A lone methionine lay among the helical residues of the site studied here, on the antibiotic biosynthesis monooxygenase of Streptomyces. Around it were hydrophobic and charged side chains from helices, strands and loops. A 65-residue minibinder was varied against this target, and each variant was compared with the working design, the best found up to that point. All structures and binding effects described here were computed, and none was measured.

Target sequence: MECRPAGVRHDGPPPHACDLRRPRRPRQGSDPHMSIEITVVFDVVPDRMDSVTAAFQELCDATREEEGALRFDAFRSEEHRDVVVLVEDWADQEAIDLHMKEPYVADFLARTEGAFVRPPYVHRLRALGA

Starting design: SAEEIFEEMARSPGGSVFMFPFAYYYAARREENGGEIDEEDLAEVILRAARPFRRFLEHLRRRQQ

A model of the two together, with the target as the first chain:
């Protein structure tokens, strides 16, 4: 009778060898190009903040799975408790176009109907001095 | 026409939400043009923004049924 722990560590490195083949989201090489940085400011109706928070959480979770979404995070202002700021970073305009077609974006808009006291402010950003 | 599409969207239930995709495409068009937006540019922005908005209206109408 032979009892041998098979395969504990036969050889080689840990299974992380394939981790070297898991690059960060590519920007297609070294060509000079810039991502698209956006902030969006939402003024929330005060008694809607809890439902809006849930809607943003679902939107952010789904959007972060998109190939071209480099950043998509929602923050509540500490100074103005009814203000949400959405911070976005996109690989290119096509990434934004694809995002706008997603059903969970339509769901977000439906869920937040009437939840904002004015249209959101969208700022497409450029570094100062650029 | 772009104006007719825009006015239809603005009068629709949830029309204020149209400004969300509109603002994104307005900013994009300005960047393409180096900062200036003329009437033809604005029409283009409205048309590009209308696609997501029409989907929202269809979604909203189904929920009202």
């Amino acid at each position: 009778m032979e009892c041998r722990p098979a395969g504990v560590r036969h050889d080689g490195p840990p299974p992380h060898a394939c981790d070297l083949r898991r690059p960060r989201r590519p920007r297609q090489g070294s060509d000079p190009h810039m991502s698209i940085e956006i902030t969006v400011v939402f003024d929330v109706v005060p008694d809607r903040m809890d439902s809006v928070t849930a809607a943003f959480q679902e939107l952010c979770d789904a959007t972060r799975e998109e190939e071209g979404a480099l950043r998509f995070d929602a923050f509540r202002s500490e100074e103005h408790r009814d203000v949400v700021v959405l911070v976005e970073d996109w690989a290119d305009q096509e990434a934004i176009d694809l995002h706008m077609k997603e059903p969970y974006v339509a769901d977000f808009l439906a869920r937040t109907e009437g939840a904002f006291v004015r249209p959101p402010y969208v700022h497409r950003l450029r570094a100062l001095g650029a | 026409s772009a104006e007719e599409i825009f006015e239809e969207m603005a009068r629709s239930p949830g029309g204020s939400v149209f400004m969300f995709p509109f603002a994104y495409y307005y900013a994009a068009r300005r960047e393409e043009n180096g900062g200036e937006i003329d009437e033809e540019d604005l029409a283009e922005v409205i048309l590009r923004a209308a696609r997501p908005f029409r989907r929202f209206l269809e979604h909203l109408r189904r929920r009202q049924q």

The starting design had no reliably predicted position on the target, so none of its residues could be assigned contacts. The first variant combined Tyr25→Leu in the binder's second helix with Arg51→Gln in its third. It ranked worse, and its placement was also uncertain.

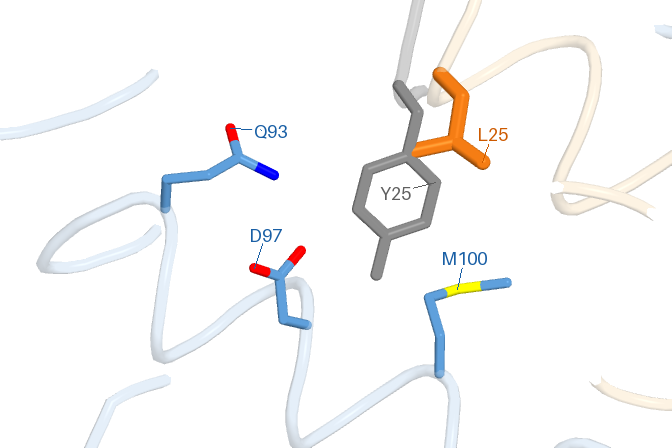
Tyr25→Leu near target Gln93, Asp97 and Met100, with the old side chain in gray, the new one in orange and target residues in blue. Only one of the repeated predictions is pictured each time, with dashes for its possible hydrogen bonds; some don't hold up in repeat predictions, and the text doesn't count them.

Tyr24→Ile and Arg63→Glu removed an aromatic ring from the second helix and reversed a charge near the end of the third. The pair scored below the starting design, leaving no dependable contacts to explain why.

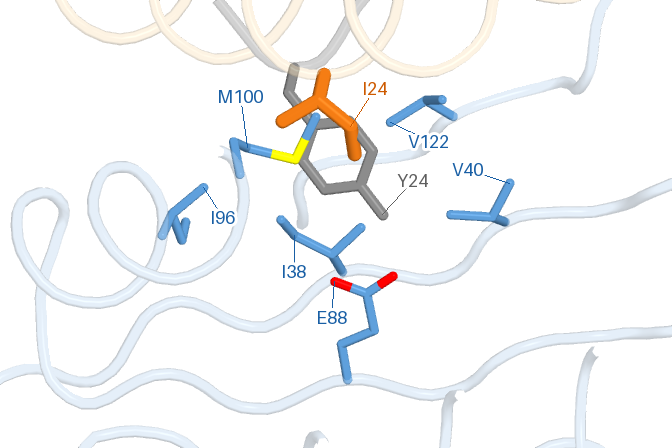
Tyr24→Ile with target Val40, Glu88, Met100 and Val122.

Tyr25→Leu was tried again, now with Ala27→Ser and the conservative Arg63→Lys. This combination ranked worse, and the binder still had no settled orientation.

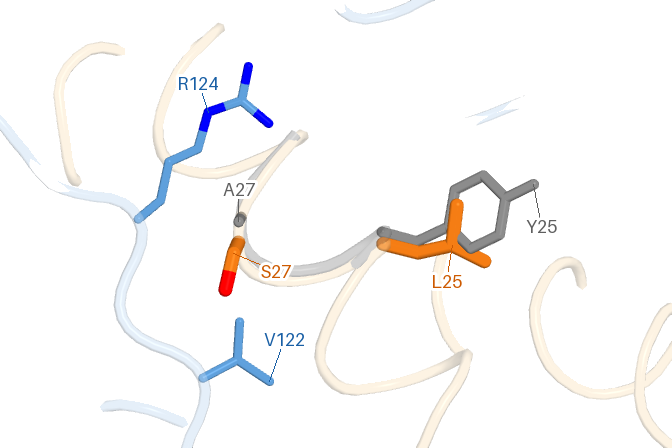
Tyr25→Leu and Ala27→Ser with target Val122 and Arg124, the old binder overlaid on the new pose.

Ala28→Gly and Glu31→Asp shortened two side chains in the second helix. The variant scored below the working design and could not be placed reliably. Glycine and aspartate both favor helices less than the residues they replaced, which may have contributed.

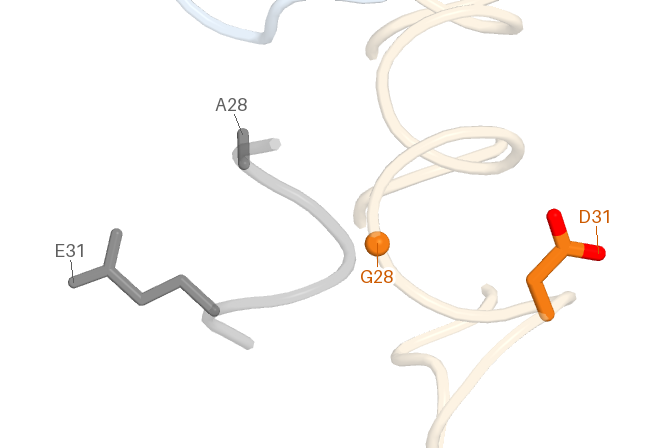
Glu31→Asp and Ala28→Gly, with the old binder overlaid on the new pose and no target residue near enough to draw.

Tyr25→Phe, made alone, removed only a hydroxyl group. It ranked worse, and without a trustworthy model of the complex the loss could not be traced to an interaction.

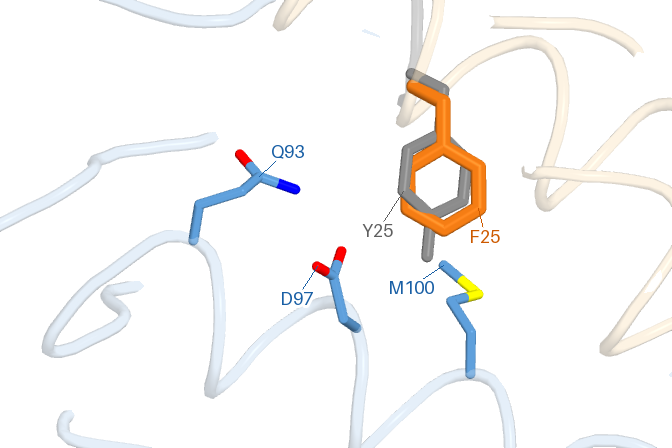
Tyr25→Phe beside target Gln93, Asp97 and Met100.

Phe20→Thr and Tyr24→Arg replaced two aromatic residues of the second helix with polar ones, while Pro52→Leu altered the third. Together they scored below the working design, and the binding geometry remained unresolved.

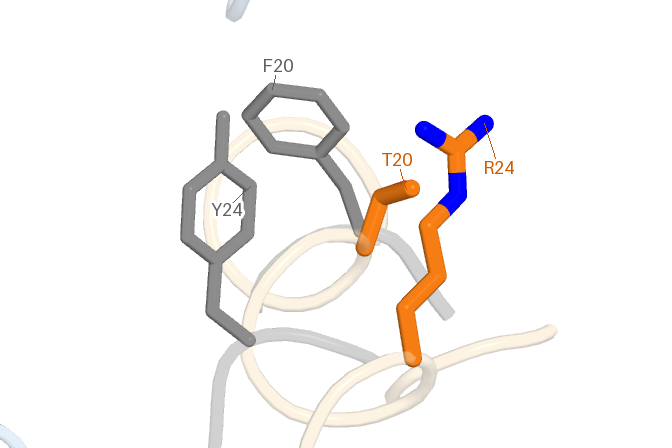
Tyr24→Arg and Phe20→Thr, with the old binder overlaid on the new pose and no target residue within drawing range.

Phe20→Asp exchanged a large hydrophobic ring for a short acid. This single substitution ranked worse. Losing nonpolar surface was a plausible cause, although the placement was too uncertain to confirm it.

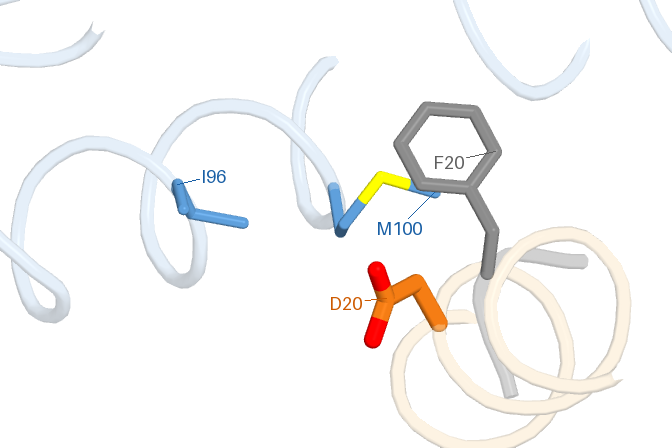
Phe20→Asp near target Ile96 and Met100, the old binder overlaid on the new pose.

Gly14→Gln, in the loop before the second helix, was paired with Ala27→Gln. The variant scored below the starting design, and neither glutamine could be assigned a partner.

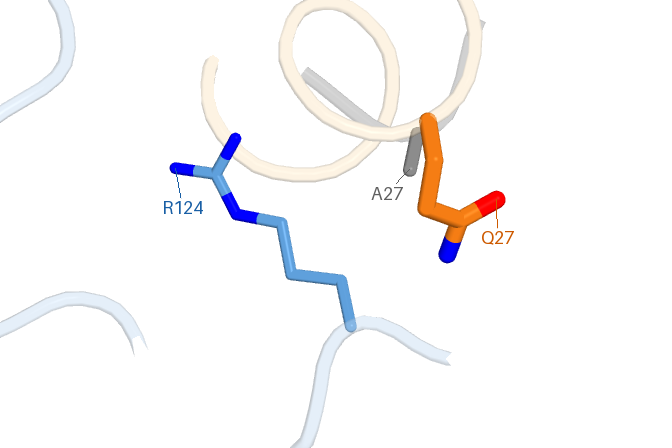
Ala27→Gln with target Arg124.

Pro52→Phe replaced a proline within the third helix, again a residue without established contacts. The variant ranked better and became the working design. The complex could now be modelled with confidence, and Phe52 rested against the target's Met100, Val105 and Leu109. The ring probably supplied a hydrophobic anchor, and removing proline may also have steadied the helix. The earlier leucine had removed this proline too, but its effect could not be separated from the accompanying loss of two aromatic residues.

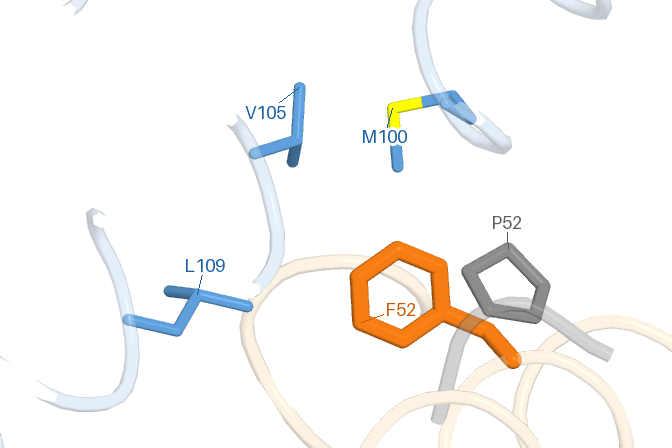
Pro52→Phe with target Met100, Val105 and Leu109.

Glu3→Arg, Phe6→Tyr and Glu8→Ala changed first-helix residues that had no persistent contact with the target. The variant scored above the working design, and all three were kept. The new residues also stayed out of the interface, so contacts did not explain the gain. An indirect effect on the binder's fold or charge was possible.

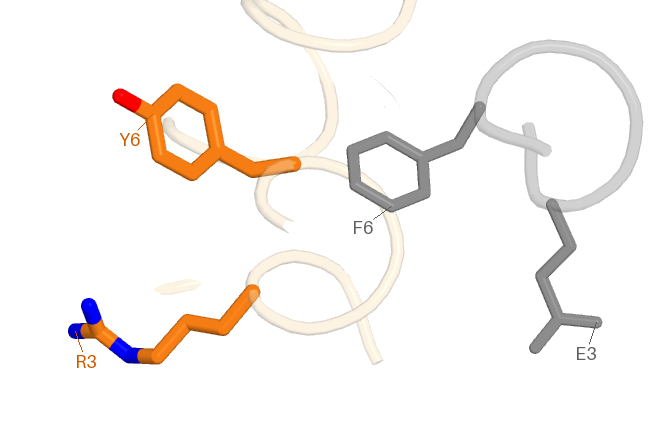
Phe6→Tyr and Glu3→Arg, with the old binder overlaid on the new pose and no target residue near enough to show.

Gly14→His added a side chain where the binder's loop had only grazed target Glu113. It ranked better and was carried forward. His14 lay against Glu113 and formed a hydrogen bond with it, while the binder's Val17 gained contact with the same glutamate. An imidazole can both cover a side chain and donate a hydrogen bond to a carboxylate, which likely suited this edge of the site. Glutamine can also donate, but it had been tried only with a second substitution, before the binder had a settled position.

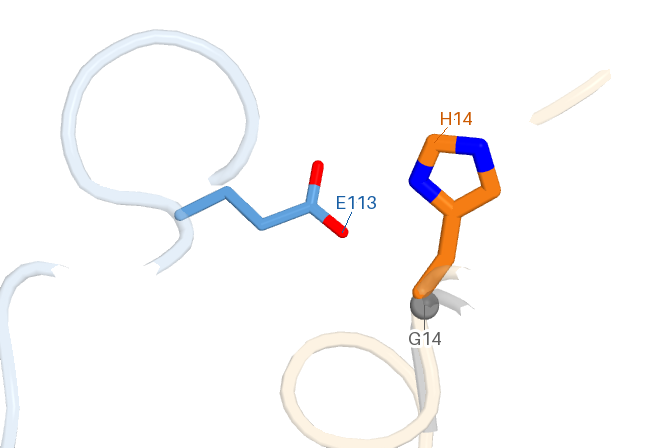
Gly14→His beside target Glu113.

Phe20→Ile and His59→Asn came next. Phe20 had nestled against the target's Phe42, Met100 and Leu109, while His59 had touched Pro103 and Ala106 and formed a hydrogen bond to Asp107. The pair scored below the working design. Ile20 kept Leu109 and met Phe116 and Pro120, but no longer reached Phe42 or Met100, and Asn59 made no lasting contact. Binder Val17 also lost Glu113, and binder Tyr24 lost Met100. Both replacements may have been too small for their sites, though their effects were not separated.

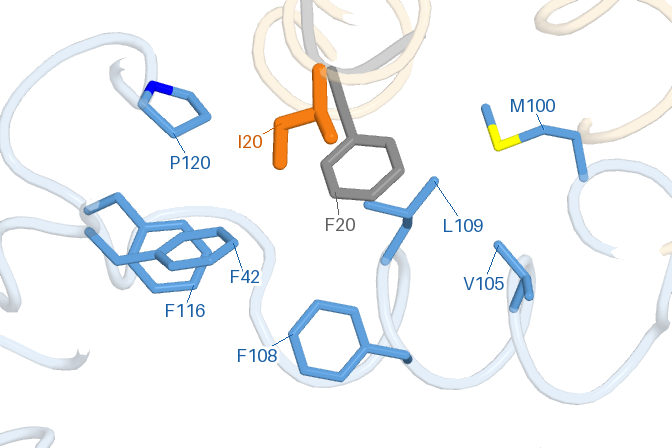
Phe20→Ile among target Phe42, Met100, Leu109, Phe116 and Pro120.

His14→Phe, Phe52→Met and Arg55→Thr were made together. His14 had been bonded to target Glu113, Phe52 had covered Met100, Val105 and Leu109, and Arg55 had brushed Met100 and Lys101. The variant ranked far worse. Phe14, unable to donate a hydrogen bond, hardly met Glu113, and Val17 lost that contact as well. Met52 lay against Met100 and Lys101, away from Val105 and Leu109, while Thr55 had no steady partner. New contacts from binder Pro21 to Met100, Tyr24 to Ile38 and Tyr25 to Asp97, the last a hydrogen bond, did not compensate. Altering two previously favorable positions at once probably accounted for much of the drop.

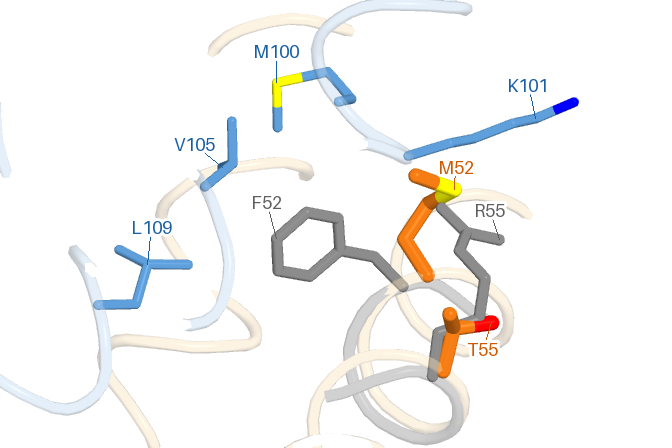
Phe52→Met and Arg55→Thr with target Met100, Lys101, Val105 and Leu109.

Met19→Glu changed a residue resting on target Pro119, and His59→Tyr revisited the neighbor of Pro103, Ala106 and Asp107. This variant scored above the working design and replaced it. Glu19 still met Pro119, suggesting that this contact did not require methionine. Tyr59 gave up Pro103 but kept Ala106, and it both lay against Asp107 and hydrogen-bonded to it. A larger ring bearing a donor plausibly fitted this helix surface well, although the gain belonged to the pair.

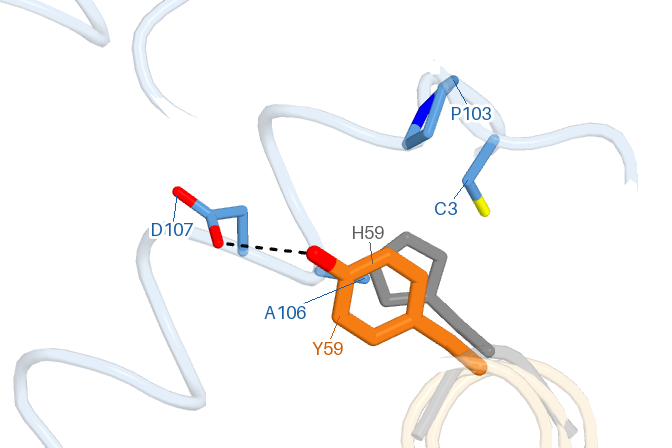
His59→Tyr with target Pro103, Ala106 and Asp107.

Pro21→Leu, Tyr25→Val, Asn33→Val and Arg48→Lys formed the next variant. Pro21 had lightly touched target Met100, Tyr25 had skimmed Asp97 and Met100, Asn33 had no regular partner, and Arg48 had formed a salt bridge with Asp97. The combination ranked better, and all four substitutions were retained. Leu21 reached Leu109 and Lys48 preserved the salt bridge, while neither valine made a stable contact. Nearby, binder Phe20 traded Met100 for Phe116 and Pro120, Phe52 traded Val105 for Asp97, and Ala23 drew away from Val122. Replacing another helical proline with a hydrophobic residue may have helped the binder settle, but no variant isolated this. The earlier losses with leucine or phenylalanine at position 25 evidently did not make tyrosine indispensable in this setting.

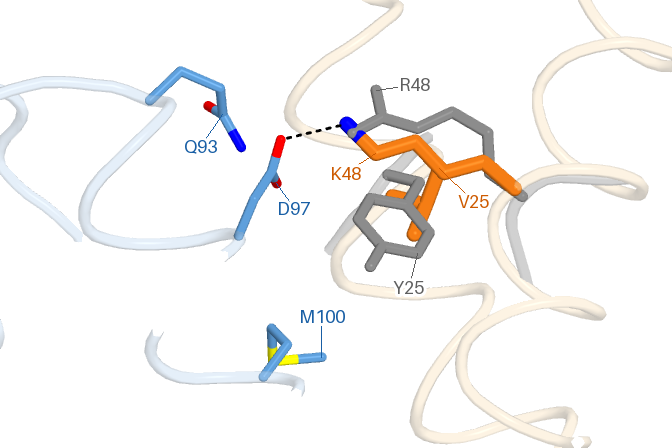
Arg48→Lys and Tyr25→Val near target Gln93, Asp97 and Met100.

Leu21→Ile, Ala23→Asn, Glu31→Asn and Tyr59→Gln were then combined. Leu21 had contacted target Leu109, and Ala23 had only just reached Pro120 and Val122. Glu31 had formed a salt bridge with Arg124, and Tyr59 had covered Ala106 and bonded to Asp107. The variant scored far below the working design. Ile21 touched both Met100 and Leu109, and Asn23 gained a hydrogen bond to the backbone of Pro120. However, Asn31 met Arg124 without the salt bridge, and binder Ala27 and Ala28 both lost that arginine. Gln59 lay on Pro103 and Ala106 with no bond to Asp107. The loss of polar anchors on two helices probably outweighed the new contacts.

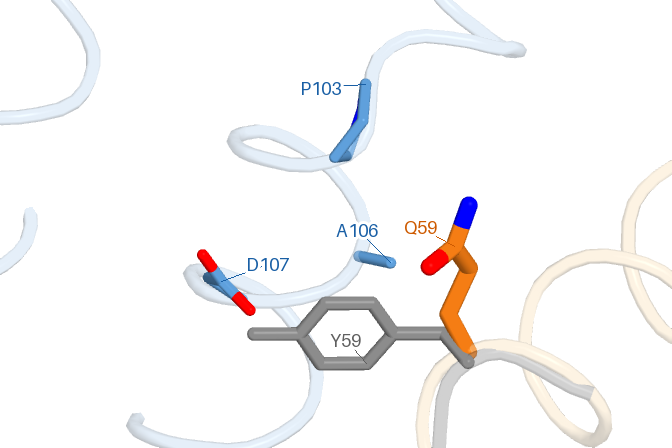
Tyr59→Gln beside target Pro103, Ala106 and Asp107.

The best design was therefore the one that introduced Leu21, Val25, Val33 and Lys48, while carrying forward Arg3, Tyr6, Ala8, His14, Glu19, Phe52 and Tyr59. It ranked far better than the starting design, and its interface was predicted with confidence.

Final design: SAREIYEAMARSPHGSVFEFLFAYVYAARREEVGGEIDEEDLAEVILKAARFFRRFLEYLRRRQQ

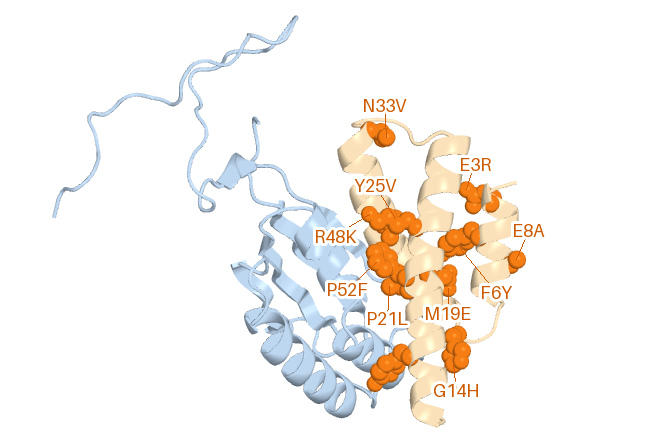
The final complex, with the target in pale blue, the binder in pale orange and side chains differing from the start as orange spheres.

The predictions favored a binder that covered the target's hydrophobic surface with large side chains from two helices. Phe20 met target Phe42, Phe108, Leu109, Phe116 and Pro120, while Phe52 covered Met100 and its neighbors Asp97 and Lys101. Val17, Leu21 and Phe56 gathered around target Leu109. Tyr24 combined contact with Val40, Met100 and Val122 with a hydrogen bond to Glu88.

Around this core, the favored design matched the target's charges. It offered histidine at 14 to Glu113, lysine at 48 to Asp97, tyrosine at 59 and arginine at 63 to Asp107, and glutamate at 31 to Arg124, beside the small Ala27 and Ala28. The predictions disfavored proline at 52 relative to phenylalanine, and aspartate at 20. With less certainty, because the substitutions came in groups, they also argued against removing the aromatic rings at 20, 24 and 52, placing a ring with no donor at 14, or using neutral amides at 31 and 59.